User: The target is a type II toxin-antitoxin system PemK/MazF family toxin from Actinomycetota.

Target sequence: MWGCAVPGAGPHPVVILTVNRIAEPLSAVTVVLVTGSKGPAATHVRIGPEAGVTKYPESYVNCTDLHTVDKPRLRRRLGRLAPAEMRKVESNLRGVLGL

Starting antibody Fv, numbered sequentially along each chain: VH: EVQLVQSGAEVKKPGSSVKVSCKASGYDFTDDAMHWVRQAPGQGLEWIGYIDLYENEIKYAQKFQGRVTLTSDKSTSTAYMELSSLRSEDTAVYYCARSEYVYDAMDVWGQGTTVTVSS VL: DIQMTQSPSSLSASVGDRVTITCRASEHVGYALSWYQQKPGKVPKLLIYNTDLLEEGVPSRFSGSGSGTDFTLTISSLQPEDVATYYCQHVRKVPFTFGQGTRLEIK

In silico complex, binder last:
């Protein structure tokens, strides 16, 4: 979980989707945005306080909101998703992307 | 390099107002928040309020509500704090401090502006 | 408002000592707790945010722990340059109050 200056969308908490081995040599990564807005369970994953997001009373990974960002736009590490939360994100992304 | 440069020291009479400026450089001023914190001589830190430049949201500590006004000029990347109806207990160093919009940790601080309120 | 209480108010320790400073919140703040260092005559400096995340450029002898209402800043081996006043701050909800400070000196 990172704070990110997302082009066109502004500052948001984000989850990095690009796996570390692939991301290491690249200048950019794919992220999914975190929002304080509730949404459908098929696209929005509720996340706990261990993710480090304090801006919203409740935080959700919006699996419909994917961006490719240059690595320097990742400003501050905030925390980490629990394995169960990350599995839900992965499941929702498969559905959203038709995989 | 991220920097916050504040206006110079002020000597004020009770009942007057003071306006402190804080010029930001080295980052996108509108992506972040600016906090104001004061420190009376020999005392601890006291949070006054913030202006969130991304959401255009302003919040004050209740103690200062009605006497403090936070504003900004995005064209010059400058934040302002105005404190009115000054009293001797308002004598302090006033700091501006930046936080990222997504988390309110004050990671860059201005050099401070000394405000002295005396008759 | 959430009140932050630090202990001790001051302490004196020797170079190389392990130093522990505590911070207690009057309400649950989750992990939304930061630590600041203010050296004599200097502006405050962020050390730790989100309970235990070390700010860039801060020496690894500093660490944070805790959750909810009880938090600890630890200096594993005190150095002469660590003479300062240390403040905790919560950022759970407005107002973002500071603790009263802990003044640390070298014996």
């Amino acid at each position: 979980m990172w704070g990110c200056a997302v082009p066109g969308a502004g500052p948001h908490p984000v989850v990095i989707l690009t796996v570390n081995r692939i991301a290491e040599p690249l200048s950019a990564v794919t992220v999914v945005l975190v929002t304080g807005s509730k949404g459908p369970a098929a696209t929005h994953v509720r996340i706990g306080p261990e993710a480090g997001v304090t801006k919203y009373p409740e935080s959700y990974v919006n699996c419909t909101d994917l961006h490719t960002v240059d690595k320097p736009r990742l400003r501050r590490r905030l925390g980490r998703l629990a394995p169960a939360e990350m599995r839900k994100v992965e499941s929702n992304l498969r559905g959203v992307l038709g995989l | 390099e991220v920097q916050l440069v504040q206006s110079g020291a002020e000597v004020k009479k009770p009942g007057s107002s003071v306006k402190v400026s804080c010029k930001a450089s080295g980052y996108d001023f509108t992506d972040d928040a600016m906090h104001w914190v004061r420190q009376a001589p020999g005392q601890g830190l006291e949070w006054i309020g913030y202006i969130d430049l991304y959401e255009n949201e302003i919040k004050y500590a209740q103690k200062f509500q009605g006497r403090v006004t936070l504003t900004s000029d995005k064209s010059t990347s400058t934040a302002y704090m105005e404190l009115s109806s000054l009293r001797s207990e308002d004598t302090a160093v006033y700091y501006c401090a930046r936080s990222e919009y997504v988390y309110d940790a004050m990671d860059v601080w201005g050099q401070g502006t000394t405000v002295t309120v005396s008759s | 408002d959430i009140q932050m209480t630090q202990s001790p108010s001051s302490l004196s320790a020797s170079v190389g000592d392990r130093v522990t400073i505590t911070c207690r919140a009057s309400e649950h703040v989750g992990y939304a707790l930061s630590w600041y260092q203010q050296k004599p005559g200097k502006v405050p400096k962020l050390l730790i945010y989100n309970t235990d995340l070390l700010e860039e450029g801060v020496p690894s002898r500093f660490s944070g722990s805790g959750s909810g209402t009880d938090f600890t800043l630890t200096i594993s081996s005190l150095q002469p340059e660590d003479v300062a006043t240390y403040y905790c701050q919560h950022v759970r909800k407005v107002p973002f109050t500071f603790g009263q400070g802990t003044r640390l000196e070298i014996k």

All structures and outcomes are computed, not measured, with each verdict resting on how a predicted interface scores.

What happens with H:Glu57 to Asp and H:Asp107 to Ser in the heavy chain, plus L:Tyr49 to Leu in the light chain?

Model: This variant is far inferior by the score, so the starting design remains the baseline. There, H:Asp107 forms a salt bridge with target Arg76, while L:Tyr49 lies against that arginine and hydrogen-bonds to the target's Arg77 backbone. H:Glu57 has no stable contact. The variant cannot be placed reliably, perhaps because Arg76 loses two partners at once.

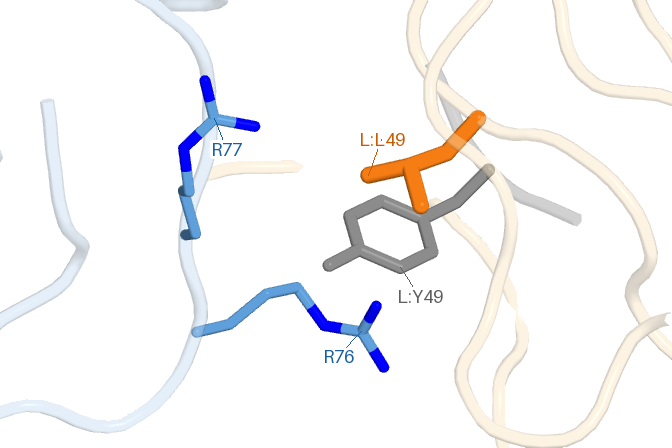
L:Tyr49 to Leu beside target Arg76 and Arg77, with the old side chain gray, the new one orange and target residues blue. In every panel, a dashed line is a polar contact in that particular model; the discussion ignores those that don't recur across predictions.

User: What about H:Asp52 to Glu, H:Tyr54 to His, H:Arg98 to Tyr and L:Ala32 to Pro?

Model: By the score it is far inferior. In the baseline, H:Asp52 pairs with target Lys55, and H:Tyr54 covers target Gly10 and Pro11 while hydrogen-bonding to the Ala9 backbone. L:Ala32 grazes target Thr54. Removing H:Arg98 might ease repulsion from target Arg75, but any benefit seems outweighed. No dependable pose emerges to show which edit does the harm.

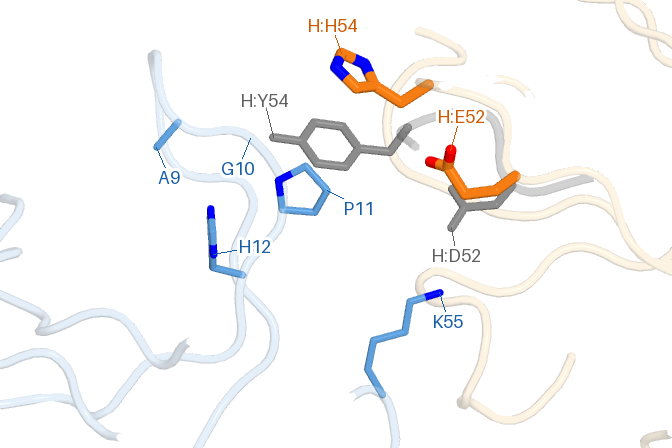
H:Tyr54 to His and H:Asp52 to Glu, overlaid on the baseline pose near target Ala9, Pro11 and Lys55.

User: And H:Tyr101 to Asp, H:Tyr103 to Asn and L:Thr51 to Ala?

Model: It is about level by the score, and the baseline stays. H:Asp101 keeps the tyrosine's contacts with target Pro11 and Lys55 and adds a salt bridge to the lysine. H:Asn103 stays on target Leu78 but trades Thr54 for Arg76, and L:Asn50 gains a hydrogen bond to the target's Gly52 backbone. Neither residue at L:51 holds a contact. The polar gains may simply offset the loss of two aromatic rings.

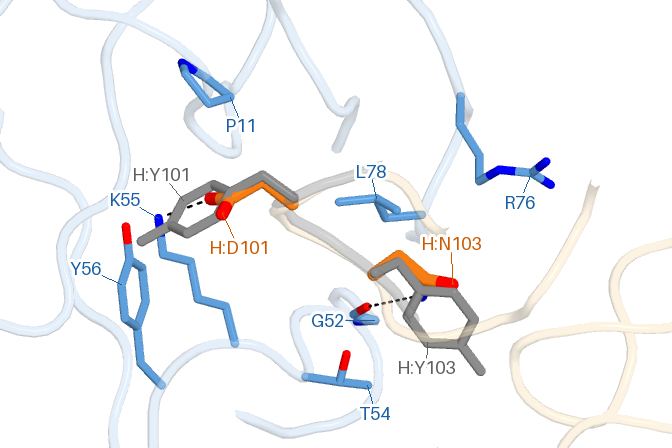
H:Tyr103 to Asn and H:Tyr101 to Asp with target Pro11, Lys55, Arg76 and Leu78.

User: How do H:Asp28 to Thr, H:Tyr103 to Asn and L:Tyr31 to Lys fare?

Model: The variant is superior by the score and becomes the baseline. H:Asn103 again contacts target Arg76 and Leu78, the bond from L:Asn50 to target Gly52 reappears, and L:Ala32 settles against target Thr54. L:Lys31 only brushes target Glu50, where tyrosine covered Pro49 and Glu50, but its positive charge may suit that acidic neighbour. H:28 has no lasting contact either way. No edit can be credited alone.

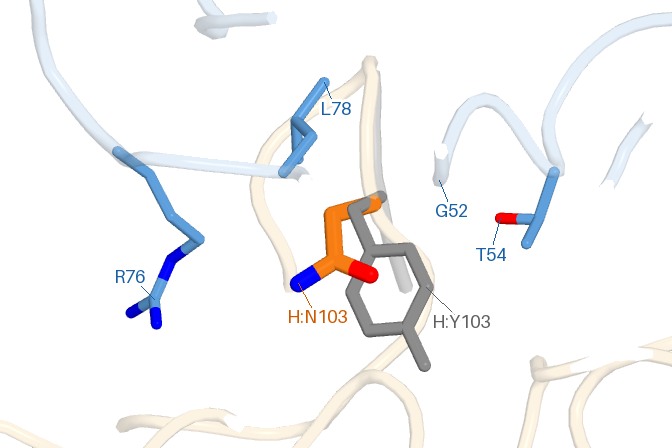
H:Tyr103 to Asn among target Gly52, Thr54, Arg76 and Leu78.

User: What comes of H:Asn56 to Asp, H:Tyr101 to Asp, H:Asp104 to Pro and L:Lys31 to Tyr?

Model: That set is inferior by the score. Target Lys55 gains salt bridges from H:Asp101 and H:Glu55 but loses those from H:Asp52 and H:Asp104. The proline only skims target Thr54, and H:Val102 shifts from target Leu78 to Pro11. L:Tyr31 regains its packing and hydrogen-bonds to target Glu50, while H:56 stays uninvolved. With gains and losses so mixed, the contacts do not explain the drop.

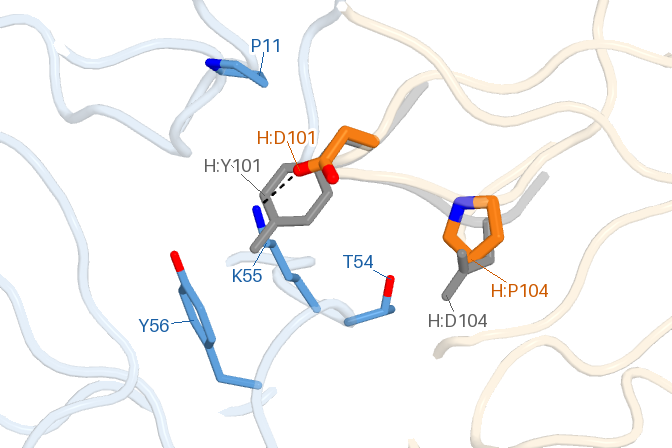
H:Tyr101 to Asp and H:Asp104 to Pro near target Pro11, Thr54 and Lys55.

User: Suppose H:Asp104 to Gly instead accompanies H:Asn56 to Asp, H:Tyr101 to Asp and L:Lys31 to Tyr?

Model: The score puts it far inferior to the baseline. Target Lys55 swaps partners in the same way, and H:Gly104 and H:Val102 make backbone hydrogen bonds to target Thr54. However, target Arg76 loses its salt bridge with H:Glu100 and its contact with H:Asn103. Only glycine versus proline separates this variant from the previous one, so a more flexible loop may be drifting away from Arg76.

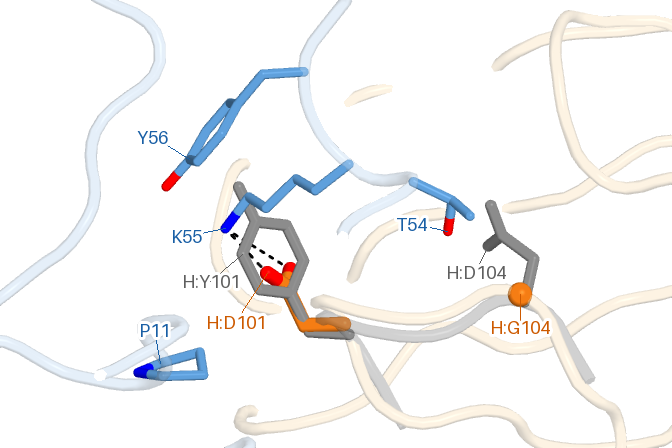
H:Tyr101 to Asp and H:Asp104 to Gly near target Pro11, Thr54 and Lys55.

User: What about H:Asp104 to Asn, L:Asn50 to Ser and L:Leu53 to Phe?

Model: It is inferior by the score. Neutral H:Asn104 gives up the salt bridge to target Lys55, and H:Tyr101 loses its backbone hydrogen bond there. L:Asn50 bonds to the target backbone at both Gly52 and Leu78, whereas the shorter serine reaches only Leu78. L:Phe53 keeps target Arg77 but exchanges Leu78 for Gly79. The thinner hydrogen-bond network is a plausible cause.

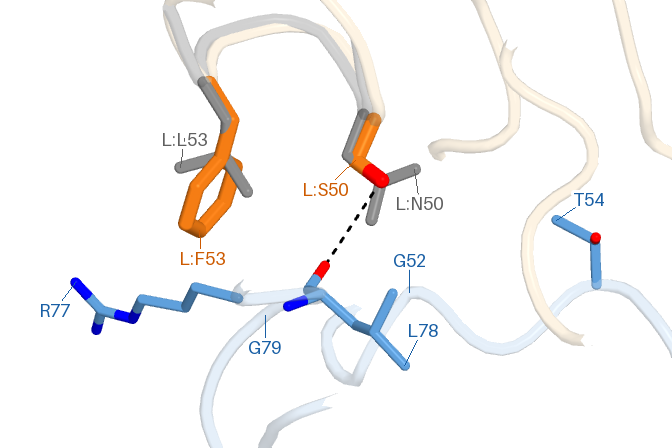
L:Leu53 to Phe and L:Asn50 to Ser with target Gly52, Arg77, Leu78 and Gly79.

User: And H:Asp32 to Gly, H:Tyr54 to Leu, H:Tyr101 to Asn and L:Gly30 to Tyr?

Model: Far inferior by the score, this variant has no trustworthy pose. The edits remove the acid paired with target Arg75 and both rings resting on target Pro11, and add bulk at L:30, which has no regular baseline contact. Losing several supports together probably matters.

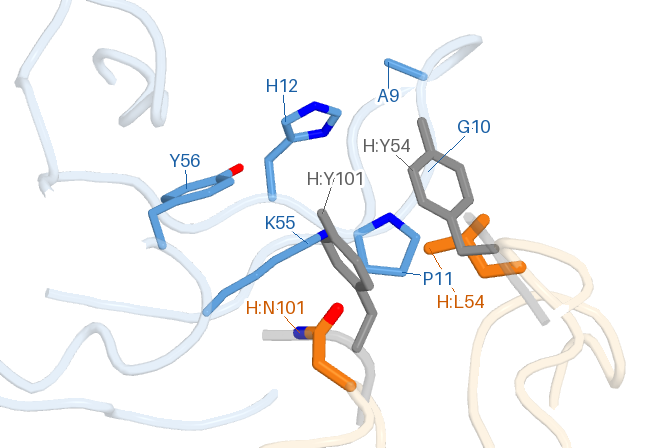
H:Tyr54 to Leu and H:Tyr101 to Asn beside target Ala9, Gly10, Pro11 and Lys55.

User: How about H:Asp31 to Thr, H:Asp32 to Gly and H:Asn103 to Ile?

Model: By the score, the result is inferior. Target Arg75 loses its salt bridge with H:Asp32, its packing with H:Glu100 and a faint contact with H:Asp31. H:Tyr54 also slips off target Gly10. H:Ile103 meets target Arg76 and Leu78 as asparagine does, so the contacts point more toward the losses around Arg75.

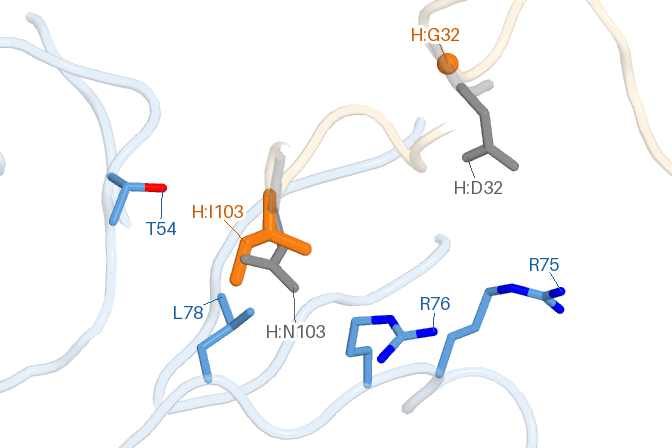
H:Asn103 to Ile and H:Asp32 to Gly with target Arg75, Arg76 and Leu78.

User: What do H:Glu100 to Met, H:Tyr101 to Asp and L:Leu53 to Phe give?

Model: They give a variant inferior by the score. Methionine still lies along target Arg75 and Arg76 and reaches Gly3, but cannot form glutamate's salt bridge to Arg76. Target Lys55 again switches to H:Asp101 and H:Glu55, and H:Val102 leaves target Leu78 for Pro11. L:Phe53 adds target Gly79 to leucine's contacts. These exchanges reveal no clear cause.

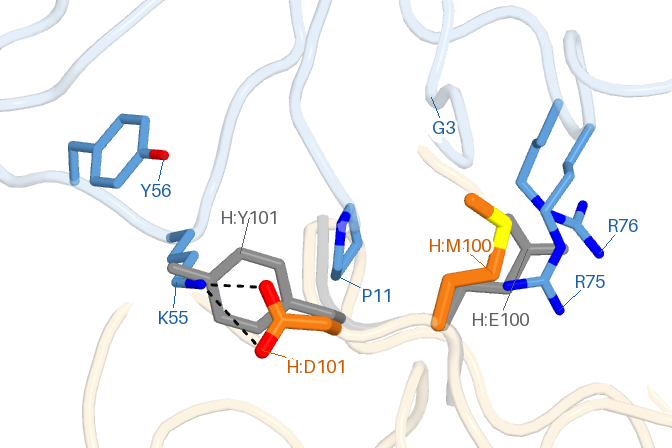
H:Glu100 to Met and H:Tyr101 to Asp among target Gly3, Lys55, Arg75 and Arg76.

User: And H:Glu57 to Thr, H:Glu100 to Leu, H:Tyr101 to Asp and H:Asp104 to Leu?

Model: This one is superior by the score, and all four edits enter the baseline. H:Leu100 rests against target Arg75 and Arg76 without a salt bridge, plausibly using the nonpolar stems of their side chains. H:Asp101 and H:Glu55 take over target Lys55 from H:Asp52 and H:Asp104. Neither H:Thr57 nor H:Leu104 holds a target contact. The salt bridges from H:100 and H:104 thus appear dispensable here, and since H:Asp101 also occurs in inferior variants, the gain seems to depend on the combination.

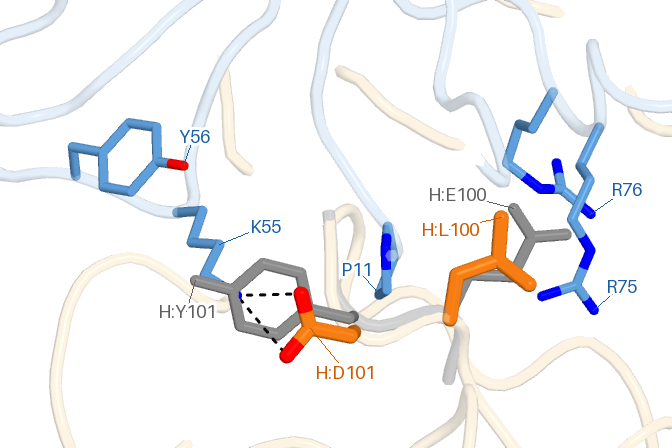
H:Tyr101 to Asp and H:Glu100 to Leu with target Pro11, Lys55, Arg75 and Arg76.

User: What happens with H:Ala105 to Ser, L:Val91 to Ile and L:Phe96 to Leu?

Model: By the score it is superior, making it the new baseline. The larger L:Ile91 just reaches target Thr54, the other two positions have no consistent target contact before or after, and H:Asn103 loses its packing with target Arg76. The contacts do not account for the gain, though an adjusted fit between the antibody chains is possible.

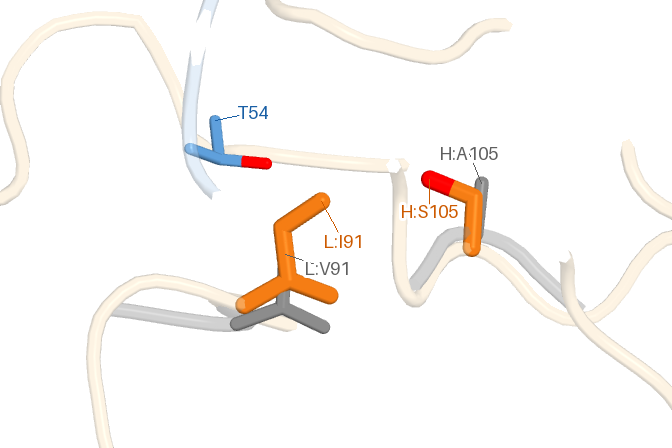
L:Val91 to Ile and H:Ala105 to Ser with target Thr54.

User: How do H:Asp32 to Gln, L:Asn50 to Trp and L:Leu53 to Gln compare?

Model: They are far inferior by the score, with no reliable placement on the target. H:Gln32 lacks the charge that pairs with target Arg75. Tryptophan may be too bulky where L:Asn50 bonds to the target backbone, and L:Gln53 is more polar than the leucine lying on target Arg77 and Leu78. Any of these could contribute.

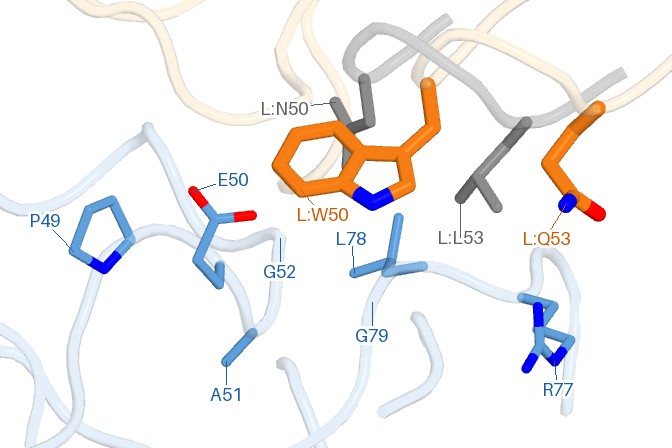
L:Asn50 to Trp and L:Leu53 to Gln near target Gly52, Arg77 and Leu78.

User: What about H:Asp31 to Ser, H:Asp32 to Glu, H:Arg98 to Phe and L:Gly30 to Tyr?

Model: It is far inferior by the score, and its pose is uncertain. Glutamate preserves the charge facing target Arg75, but its extra length may fit poorly. H:Asp31 and L:Gly30 make only glancing baseline contacts. H:Arg98 may support its own loop despite the like charge nearby, although no variant isolates it.

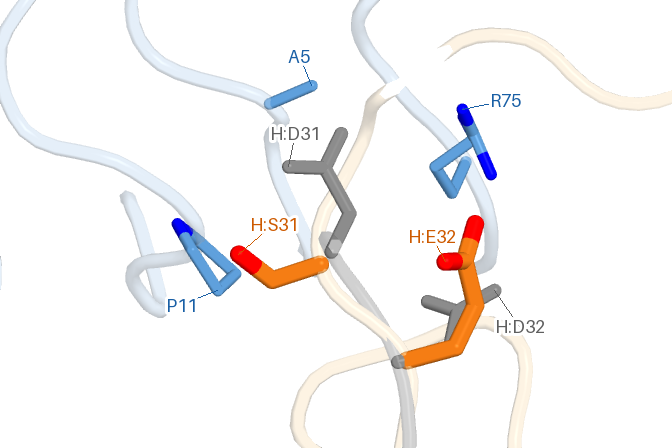
H:Asp32 to Glu and H:Asp31 to Ser beside target Ala5, Pro11 and Arg75.

User: And H:Leu100 to Glu, H:Asn103 to Ile, H:Ser105 to Gly and L:Lys31 to Tyr?

Model: The score rates this far inferior, and no convincing pose results. In the current baseline, L:Lys31 forms a salt bridge with target Glu50, which tyrosine cannot make. The other edits alter the loop lying on target Arg75, Arg76 and Leu78, and glycine may loosen it. Restoring starting residues need not be harmless once their surroundings change.

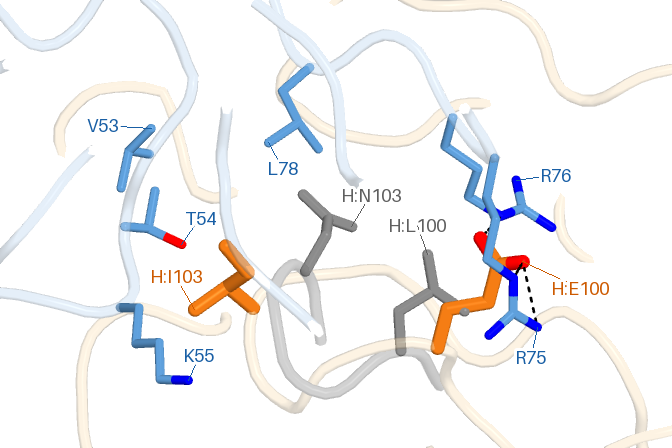
H:Asn103 to Ile and H:Leu100 to Glu with target Arg75, Arg76 and Leu78.

User: What comes of H:Tyr54 to Arg, H:Leu100 to Phe, H:Asn103 to Ile and L:Ala32 to Asp?

Model: This variant is far inferior by the score, so the baseline stands. Its position on the target is unresolved. It removes the ring on target Gly10 and Pro11, enlarges the side chain against Arg75 and Arg76, drops the amide beside Leu78, and puts a charge where alanine meets Thr54. Lost packing and crowding are both plausible.

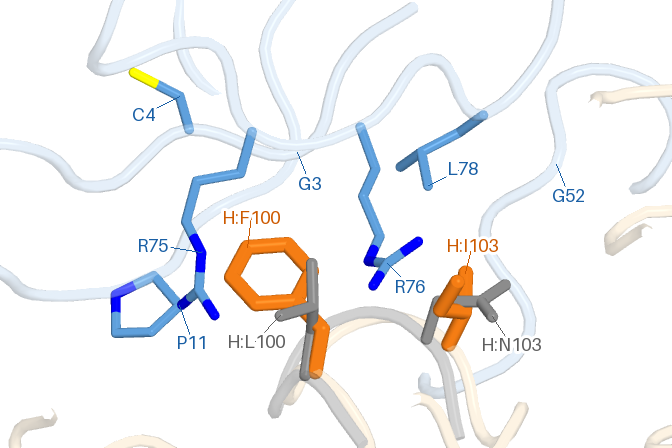
H:Leu100 to Phe and H:Asn103 to Ile among target Arg75, Arg76 and Leu78.

User: Which design is best overall?

Model: The current baseline, which is far superior to the start by the score and has a confidently predicted interface. Its heavy chain carries H:Asp28 to Thr, H:Glu57 to Thr, H:Glu100 to Leu, H:Tyr101 to Asp, H:Tyr103 to Asn, H:Asp104 to Leu and H:Ala105 to Ser. Its light chain carries L:Tyr31 to Lys, L:Val91 to Ile and L:Phe96 to Leu.

Final sequence: VH: EVQLVQSGAEVKKPGSSVKVSCKASGYTFTDDAMHWVRQAPGQGLEWIGYIDLYENTIKYAQKFQGRVTLTSDKSTSTAYMELSSLRSEDTAVYYCARSLDVNLSMDVWGQGTTVTVSS VL: DIQMTQSPSSLSASVGDRVTITCRASEHVGKALSWYQQKPGKVPKLLIYNTDLLEEGVPSRFSGSGSGTDFTLTISSLQPEDVATYYCQHIRKVPLTFGQGTRLEIK

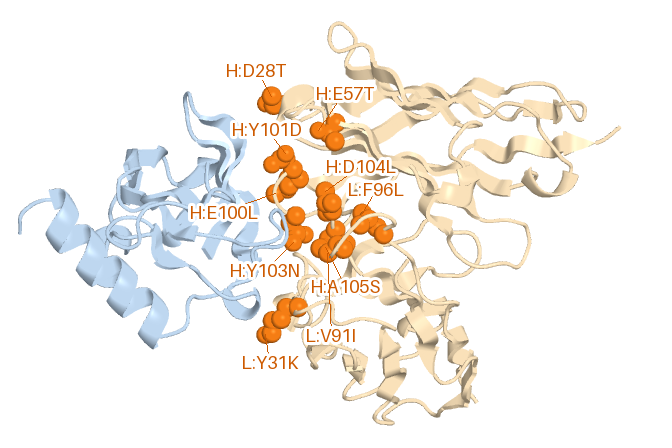
The whole final complex, with the target pale blue, the binder pale orange and side chains that differ from the start as orange spheres.

User: What does this target want from a binder?

Model: The predictions favor complementary charges: H:Asp32 at target Arg75, H:Asp107 and L:Glu55 at target Arg76, H:Asp101 and H:Glu55 at target Lys55, and L:Lys31 at target Glu50.

Between these, they favor modestly sized side chains: H:Leu100 along the two arginines, H:Val102 on target Pro11 through Pro13, H:Asn103 and L:Leu53 on target Leu78, and L:Ala32 on target Thr54. The target's backbone takes hydrogen bonds from H:Tyr54 at Ala9, L:Tyr49 at Arg77, and L:Asn50 at Gly52 and Leu78.

They disfavor replacing those three hydrogen-bonding residues, H:Asp32, H:Arg98 or L:Leu53, as well as placing isoleucine at H:103 or restoring tyrosine at L:31. Because every variant combines edits, these predicted preferences are firmer for the pattern as a whole than for any single position.